# Mutating a nanobody against ureidoglycolate hydrolase

The target is ureidoglycolate hydrolase from Pseudomonadota: MTSESARLAGEVTVIQLTVEAATPEALAPFGAVIGRQAPVTPVSVDFYKGAVKMSYPARFVCDHPVEVTLAQMDRRAGEVRYMERHFQHTQSFLPLAGKPFVAVMAPPSDGDLPDLSQVRAFRFDGTAGFAMHLGTWHEFPFAVEDGTDLVVLLSSQTGYDLKAKDAVTEEAHGPDLDKKDIVARTGNVFRFELS

The starting nanobody, numbered sequentially along its chain: QVQLVESGGGLVQAGGSLRLSCAASGFTVEDATAHWYRQAPGKEREWVAAILLGVGASHYADSVKGRFTISRDNAKNTVYLQMNSLKPEDTAVYYCNVKVYDGGGYLNDYWGQGTQVTVSS

Folding the sequences together gives this model.
Amino acid sequence: MTSESARLAGEVTVIQLTVEAATPEALAPFGAVIGRQAPVTPVSVDFYKGAVKMSYPARFVCDHPVEVTLAQMDRRAGEVRYMERHFQHTQSFLPLAGKPFVAVMAPPSDGDLPDLSQVRAFRFDGTAGFAMHLGTWHEFPFAVEDGTDLVVLLSSQTGYDLKAKDAVTEEAHGPDLDKKDIVARTGNVFRFELS
Amino acid sequence: QVQLVESGGGLVQAGGSLRLSCAASGFTVEDATAHWYRQAPGKEREWVAAILLGVGASHYADSVKGRFTISRDNAKNTVYLQMNSLKPEDTAVYYCNVKVYDGGGYLNDYWGQGTQVTVSS
């Protein structure tokens, strides 16, 4: 047994996160904003005499068939125990109906765990979505209000990786998914005000 | 076109070490992910390790963590698997897999031919 296993039996330190506005500048280390506020210039092609303007704020990179899924969320406690990252796709969240949500993330790094000092919480107002970089650490988004729906674009490989999760730790480690219990591994839990 | 060539396999006694190499060409590093898989006779192919070639993040199957290290040398377009403390149950054909972004939003999934690793007791 390692010293990490001994921490599972012991003390938990709370790291309080300040929920920040989800601006393209603040989000750049984590991924790309998908919305009118994205810092991209529409292509110069004249679609329908200017009635349609297209830009490419993000690329969806995926190695397997893409799943287009619906996540129907209700409000839950603003607490982060698990974080995960993806090696095979740039997982994306697209809000429906303009409802806000909170994303908790850390940038990609070469470490085995997220850099805890770089974990941040961002409030999206429902007018923009987000595509994460390969390797961005995250937890599933949090609804600010009940009945908040997100379209989630992800790799079909993620489902296979989750089927192989460890029954005791609930961690999953596969070709796409690396899901880790941050509390068990570090003794730290993240909390934030969900409003 | 991406081509992958594995090398470095062989026969080794338990407790020994081997270093596998996977030479690749024709991809851009920022959006590429590399994996090692292995397949023992009569078993399903199993995932061993992954690395994001751009940032260098890596992770491992539980069965090899602490013993195997995946790495890359982007100047040489080569991915490595350093295998230490080898056990007979590590005996398998090892496959390099590289997933690359082709510039049009499509990822291509490339596999090498495999290299045999045999660990004797």

Every structure and binding outcome here is a prediction from a modeled interface, not a measurement.

## His59 to Arg

Here His59 to Arg is examined, and predicted binding is greatly diminished. In the binder's CDR2, His59 rests against target Phe87, His173 and Asp178 and hydrogen bonds to the backbone of Gly174. The mutant has no reliable pose. Arginine might seem a good partner for Asp178, but its long chain probably cannot replace a compact ring.

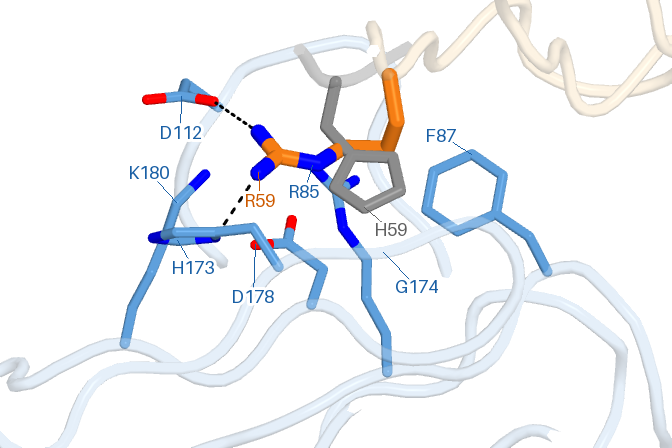
His59 to Arg, with the old side chain gray, the new one orange and target residues, including Phe87, His173 and Asp178, blue. Only one of the repeated predictions is pictured each time, with dashes for its possible hydrogen bonds; the text follows the consensus of the predictions, so the two can differ.

## Thr28 to Ser

The Thr28 to Ser mutant, set against the running best, is predicted to bind about equally well. Neither side chain makes lasting target contact from this CDR1 position. Elsewhere, binder Lys65 loses its salt bridge to target Asp112, apparently at little cost.

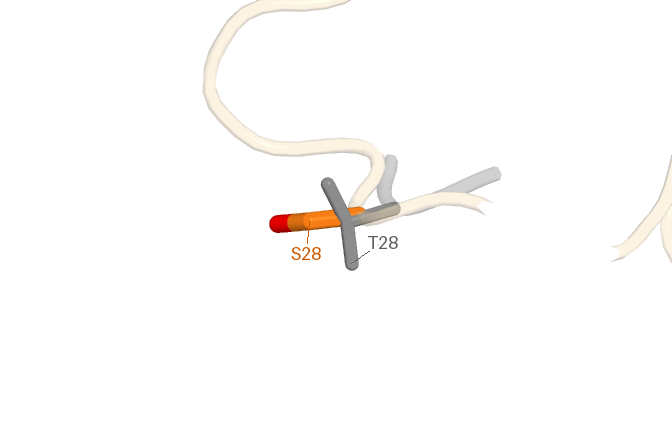
Thr28 to Ser, with no target residue near enough to draw.

## Gly103 to Pro

Bearing Gly103 to Pro, the binder has essentially unchanged predicted affinity. This CDR3 glycine only grazes target Arg59, and proline makes no consistent contact. Binder Tyr101 gains a hydrogen bond to the target backbone while binder His35 loses one, so the changes may offset each other.

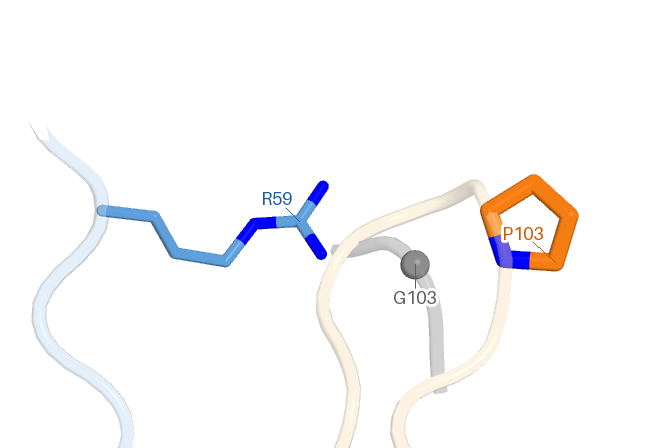
Gly103 to Pro beside target Arg59.

## His59 to Tyr

Next comes His59 to Tyr, which sharply reduces predicted binding and leaves no dependable pose. Tyrosine keeps a ring but is larger and places its polar group farther out. As with arginine, the likely problem is reproducing histidine's fit against target Phe87 and its bond to Gly174.

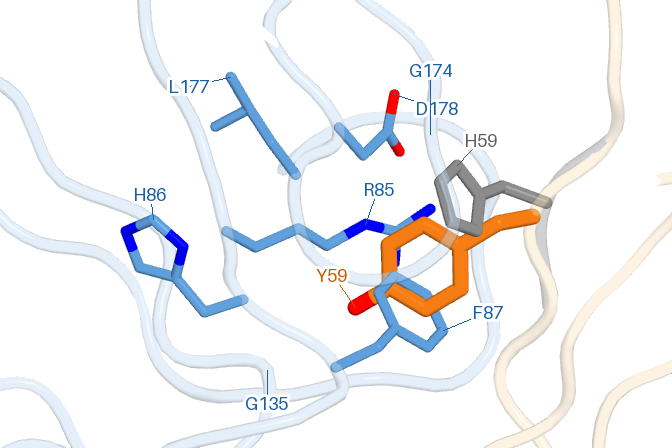
His59 to Tyr laid onto the earlier pose, near target Phe87, Gly174 and Asp178.

## Ala50 to Thr and Leu52 to Met

The mutant combining Ala50 to Thr and Leu52 to Met is a weaker predicted binder than the running best. Both original CDR2 residues touch target Phe87, and binder Leu52 also meets target Leu134. The new pose is uncertain. Branched threonine or longer methionine could disturb this packing, but their effects cannot be separated.

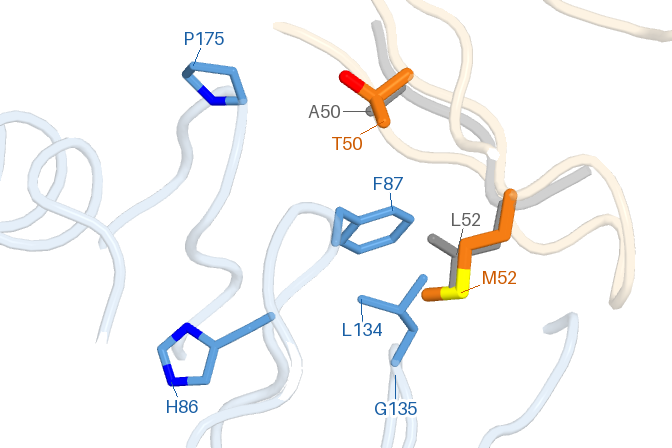
Ala50 to Thr and Leu52 to Met near target Phe87 and Leu134.

## His35 to Gln and Ala57 to Tyr

Carrying His35 to Gln and Ala57 to Tyr, the nanobody is expected to bind far less strongly. Binder His35, in CDR1, hydrogen bonds to target Gln88 and the Pro175 backbone, while binder Ala57, in CDR2, lies against target Phe87. No convincing pose emerges. Altered hydrogen bonding, crowding by tyrosine or both could be responsible.

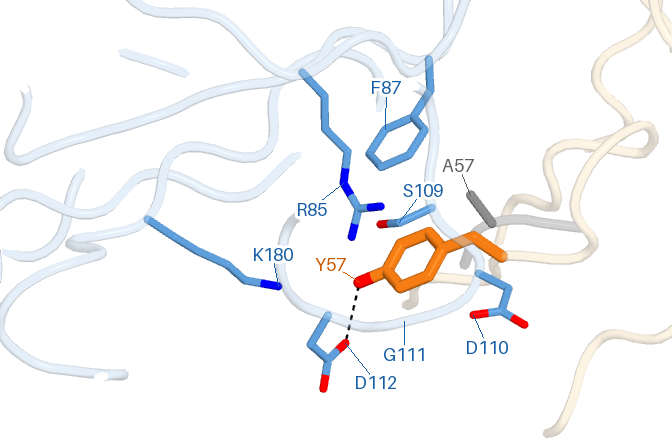
Ala57 to Tyr near target Arg85, Phe87 and Asp110.

## Tyr101 to Glu

With Tyr101 to Glu, predicted binding is about the same. This CDR3 tyrosine hydrogen bonds to target Arg59 and leans on it and Val61. Glutamate forms a salt bridge with the arginine and still touches the valine. Binder Leu107 gains a backbone hydrogen bond with target Cys62, but binder Thr33 loses its hold on target Phe87, perhaps cancelling any benefit.

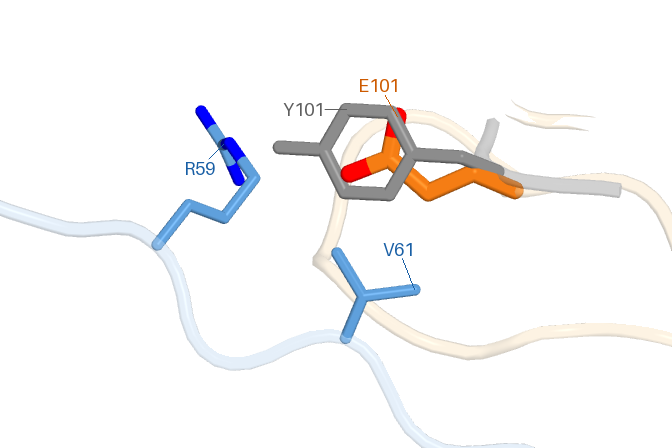
Tyr101 to Glu with target Arg59 and Val61.

## Asp31 to Glu and Ala50 to Tyr

The mutant with Asp31 to Glu and Ala50 to Tyr is a far weaker predicted binder, and it cannot be placed reliably. Binder Asp31, in CDR1, has no stable target contact, whereas Ala50 sits against target Phe87. Crowding by tyrosine is the likelier cause, though neither mutation is tested alone.

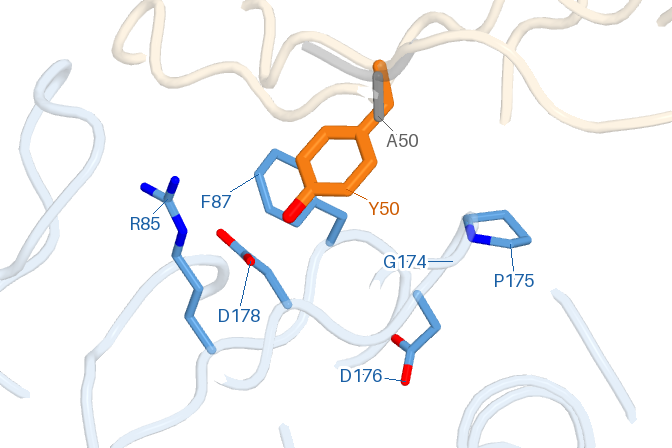
Ala50 to Tyr laid onto the earlier pose, near target Phe87, Gly174 and Pro175.

## Gly56 to Lys

Bearing Gly56 to Lys, the binder keeps roughly the same predicted strength. Both residues merely brush target Asp110 from CDR2, and the added positive charge forms no salt bridge. The starting design remains the running best.

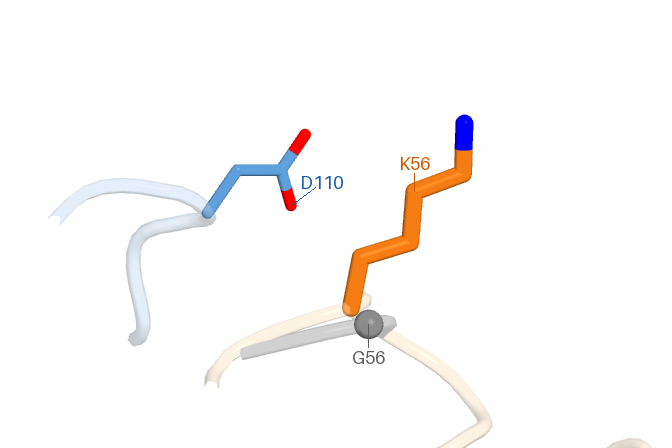
Gly56 to Lys beside target Asp110.

## Tyr101 to Asn

Here Tyr101 to Asn is examined. Predicted binding is enhanced, and this mutant becomes the running best. Asparagine gives up tyrosine's hydrogen bond and only skims target Arg59 and Val61, so its own contacts do not explain the gain.

Binder Leu107 again acquires a backbone hydrogen bond with target Cys62. A smaller residue at 101 may let CDR3 settle against the target, and asparagine, unlike glutamate, preserves the contacts of binder Thr33.

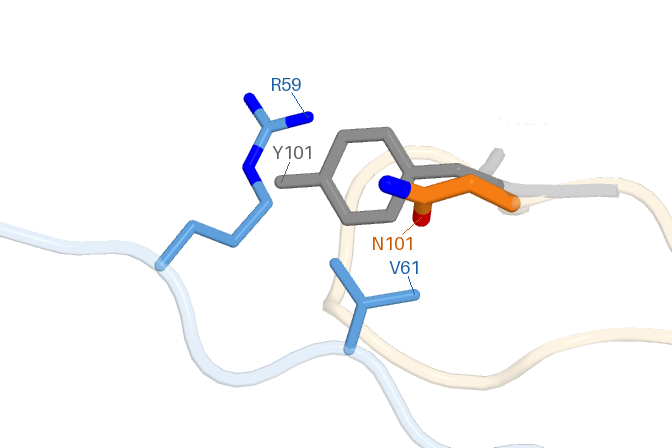
Tyr101 to Asn with target Arg59 and Val61.

## Tyr106 to Leu

The Tyr106 to Leu mutant, set against the new running best, is predicted to be weaker and is dropped. The CDR3 tyrosine lightly touches target Cys62 and Asp63, while leucine packs against target His64. These contacts do not account for the decline.

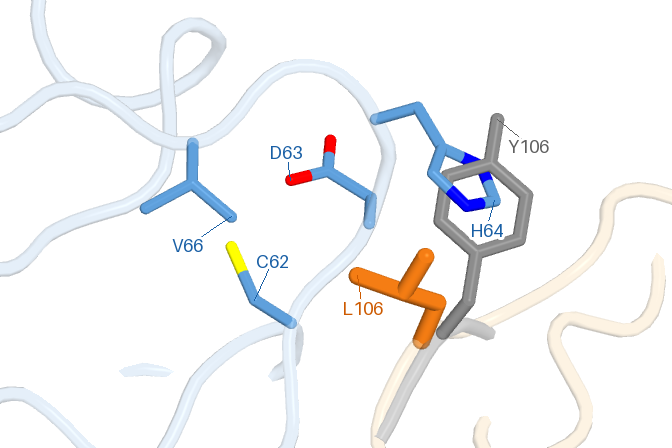
Tyr106 to Leu near target Cys62, Asp63 and His64.

## Ala57 to Phe and Ser58 to Asn

Bearing Ala57 to Phe and Ser58 to Asn, the binder is predicted to hold the target far less strongly. In the running best's CDR2, Ala57 touches target Phe87 and the backbone of binder Ser58 hydrogen bonds to target Arg85. The mutant finds no trustworthy pose. A large ring at 57 again accompanies a steep loss, which suggests limited room there, although the asparagine may also contribute.

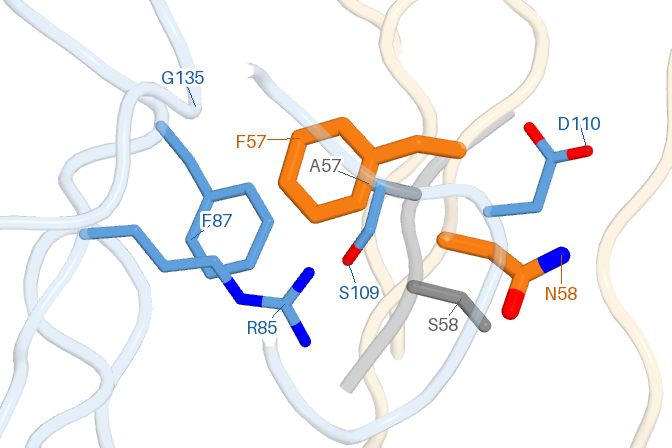
Ala57 to Phe and Ser58 to Asn near target Arg85 and Phe87.

## Thr33 to Leu

With Thr33 to Leu, the nanobody is predicted to bind more strongly, and the mutation joins Asn101 in the running best. In CDR1, threonine touches target Phe87 and hydrogen bonds to its backbone. Leucine gives up that bond but contacts both Phe87 and Gln88, while binder Gly103 gains a backbone hydrogen bond to target Arg59. Nonpolar packing seems to suit this spot better than a hydroxyl does.

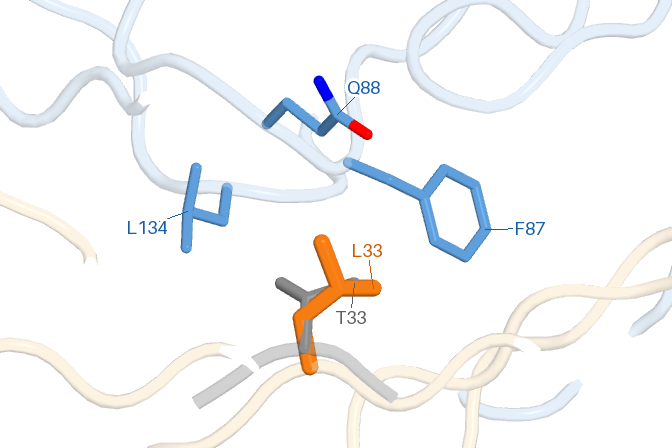
Thr33 to Leu near target Phe87, Gln88 and Leu134.

## Leu107 to Tyr

The Leu107 to Tyr mutant, set against the running best, is a far weaker predicted binder. The CDR3 leucine nestles against target Val61, Cys62, Asp63 and Gln88. Tyrosine keeps Val61 but otherwise reaches target Thr90, His133 and Leu134, with hydrogen bonds to Arg59 and Leu134, and the pose shifts.

Binder His35 gains contact with target Phe87 but loses its bond to Gln88 and its packing against Pro175. The larger ring probably makes its new contacts at the cost of moving the nanobody out of a better arrangement.

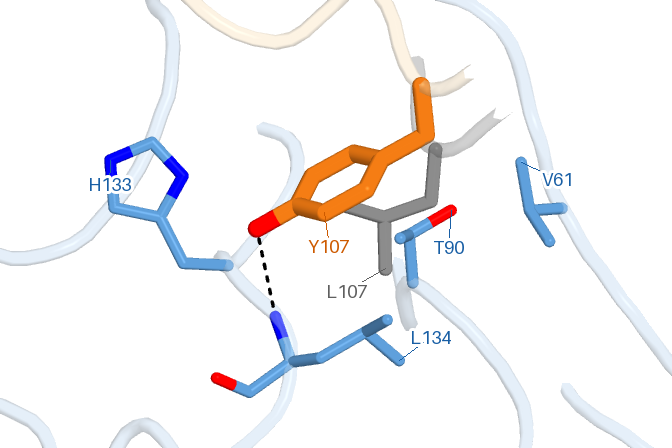
Leu107 to Tyr, with the old binder laid onto the new pose, near target Val61, Thr90, His133 and Leu134.

## Asp31 to Glu and Leu33 to Val

Bearing Asp31 to Glu and Leu33 to Val, the binder is expected to bind more strongly, and both CDR1 mutations enter the running best. Glutamate just reaches target Val61 and Leu134, where aspartate makes no lasting contact. Valine stays against target Phe87 but no longer meets Gln88. It resembles the original threonine in shape without the hydroxyl, which may suit the aromatic ring. The contacts do not clearly explain the gain, however, and neither mutation can be credited alone.

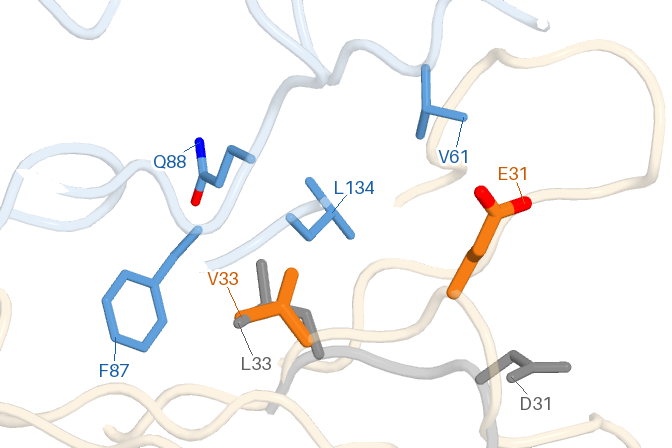
Asp31 to Glu and Leu33 to Val near target Val61, Phe87, Gln88 and Leu134.

## Ser58 to Glu

Here Ser58 to Glu is examined. Predicted binding is greatly diminished, so serine stays. Both residues hydrogen bond to target Arg85 through the CDR2 backbone, and binder His59 even gains a bond to the backbone of target Leu177. The contacts leave the loss unexplained, though added bulk or negative charge may be unwelcome here.

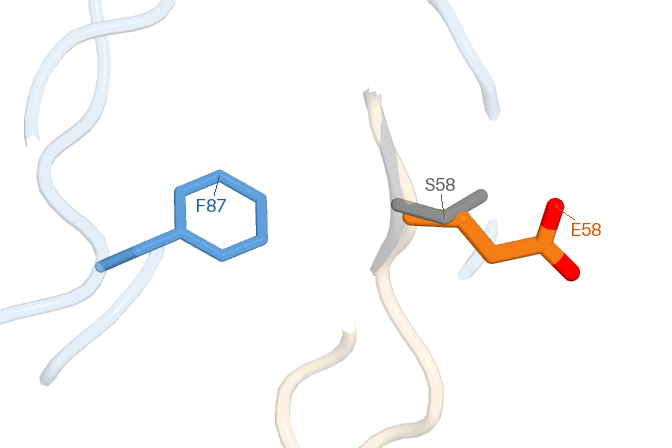
Ser58 to Glu near target Phe87.

## What this target wants from a binder

The best design overall carries Asp31 to Glu, Thr33 to Val and Tyr101 to Asn. It is predicted to bind far better than the starting nanobody, and its interface is modeled with confidence.

Its sequence is: QVQLVESGGGLVQAGGSLRLSCAASGFTVEEAVAHWYRQAPGKEREWVAAILLGVGASHYADSVKGRFTISRDNAKNTVYLQMNSLKPEDTAVYYCNVKVNDGGGYLNDYWGQGTQVTVSS

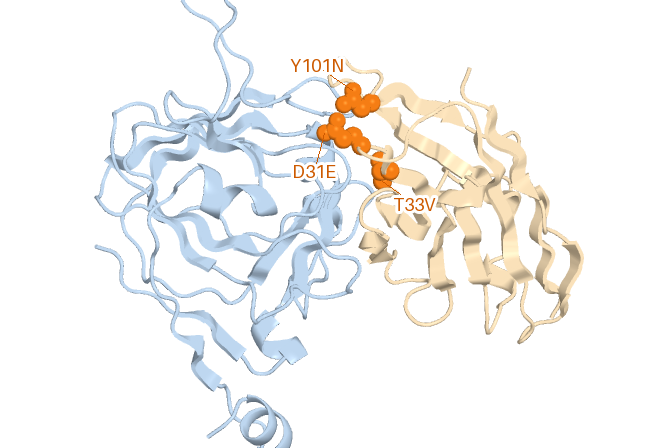
The final complex, with the target pale blue, the binder pale orange and the side chains that differ from the start as orange spheres.

The predictions favor compact nonpolar side chains around target Phe87: valine or leucine at binder position 33, alanine at 50 and 57, and leucine at 52. Beside them, binder His35 hydrogen bonds to target Gln88, binder His59 bonds to the backbone of target Gly174, and the binder's framework Trp47 covers target His173 through Pro175.

In CDR3, the models favor a small, neutral asparagine at 101, tyrosine at 106 and leucine at 107. The leucine lies along target Val61 through Asp63, while the loop's backbone hydrogen bonds to target Arg59 and Cys62.

The predictions argue against replacing binder His59 with a larger residue, and against glutamate at 58 or tyrosine at 107. Aromatic rings at 50 and 57 also look unfavorable, although they appear only in double mutants. Adding a complementary charge at 56 or 101 brings no predicted gain, so a close fit around target Phe87 appears to matter more than new charge pairs.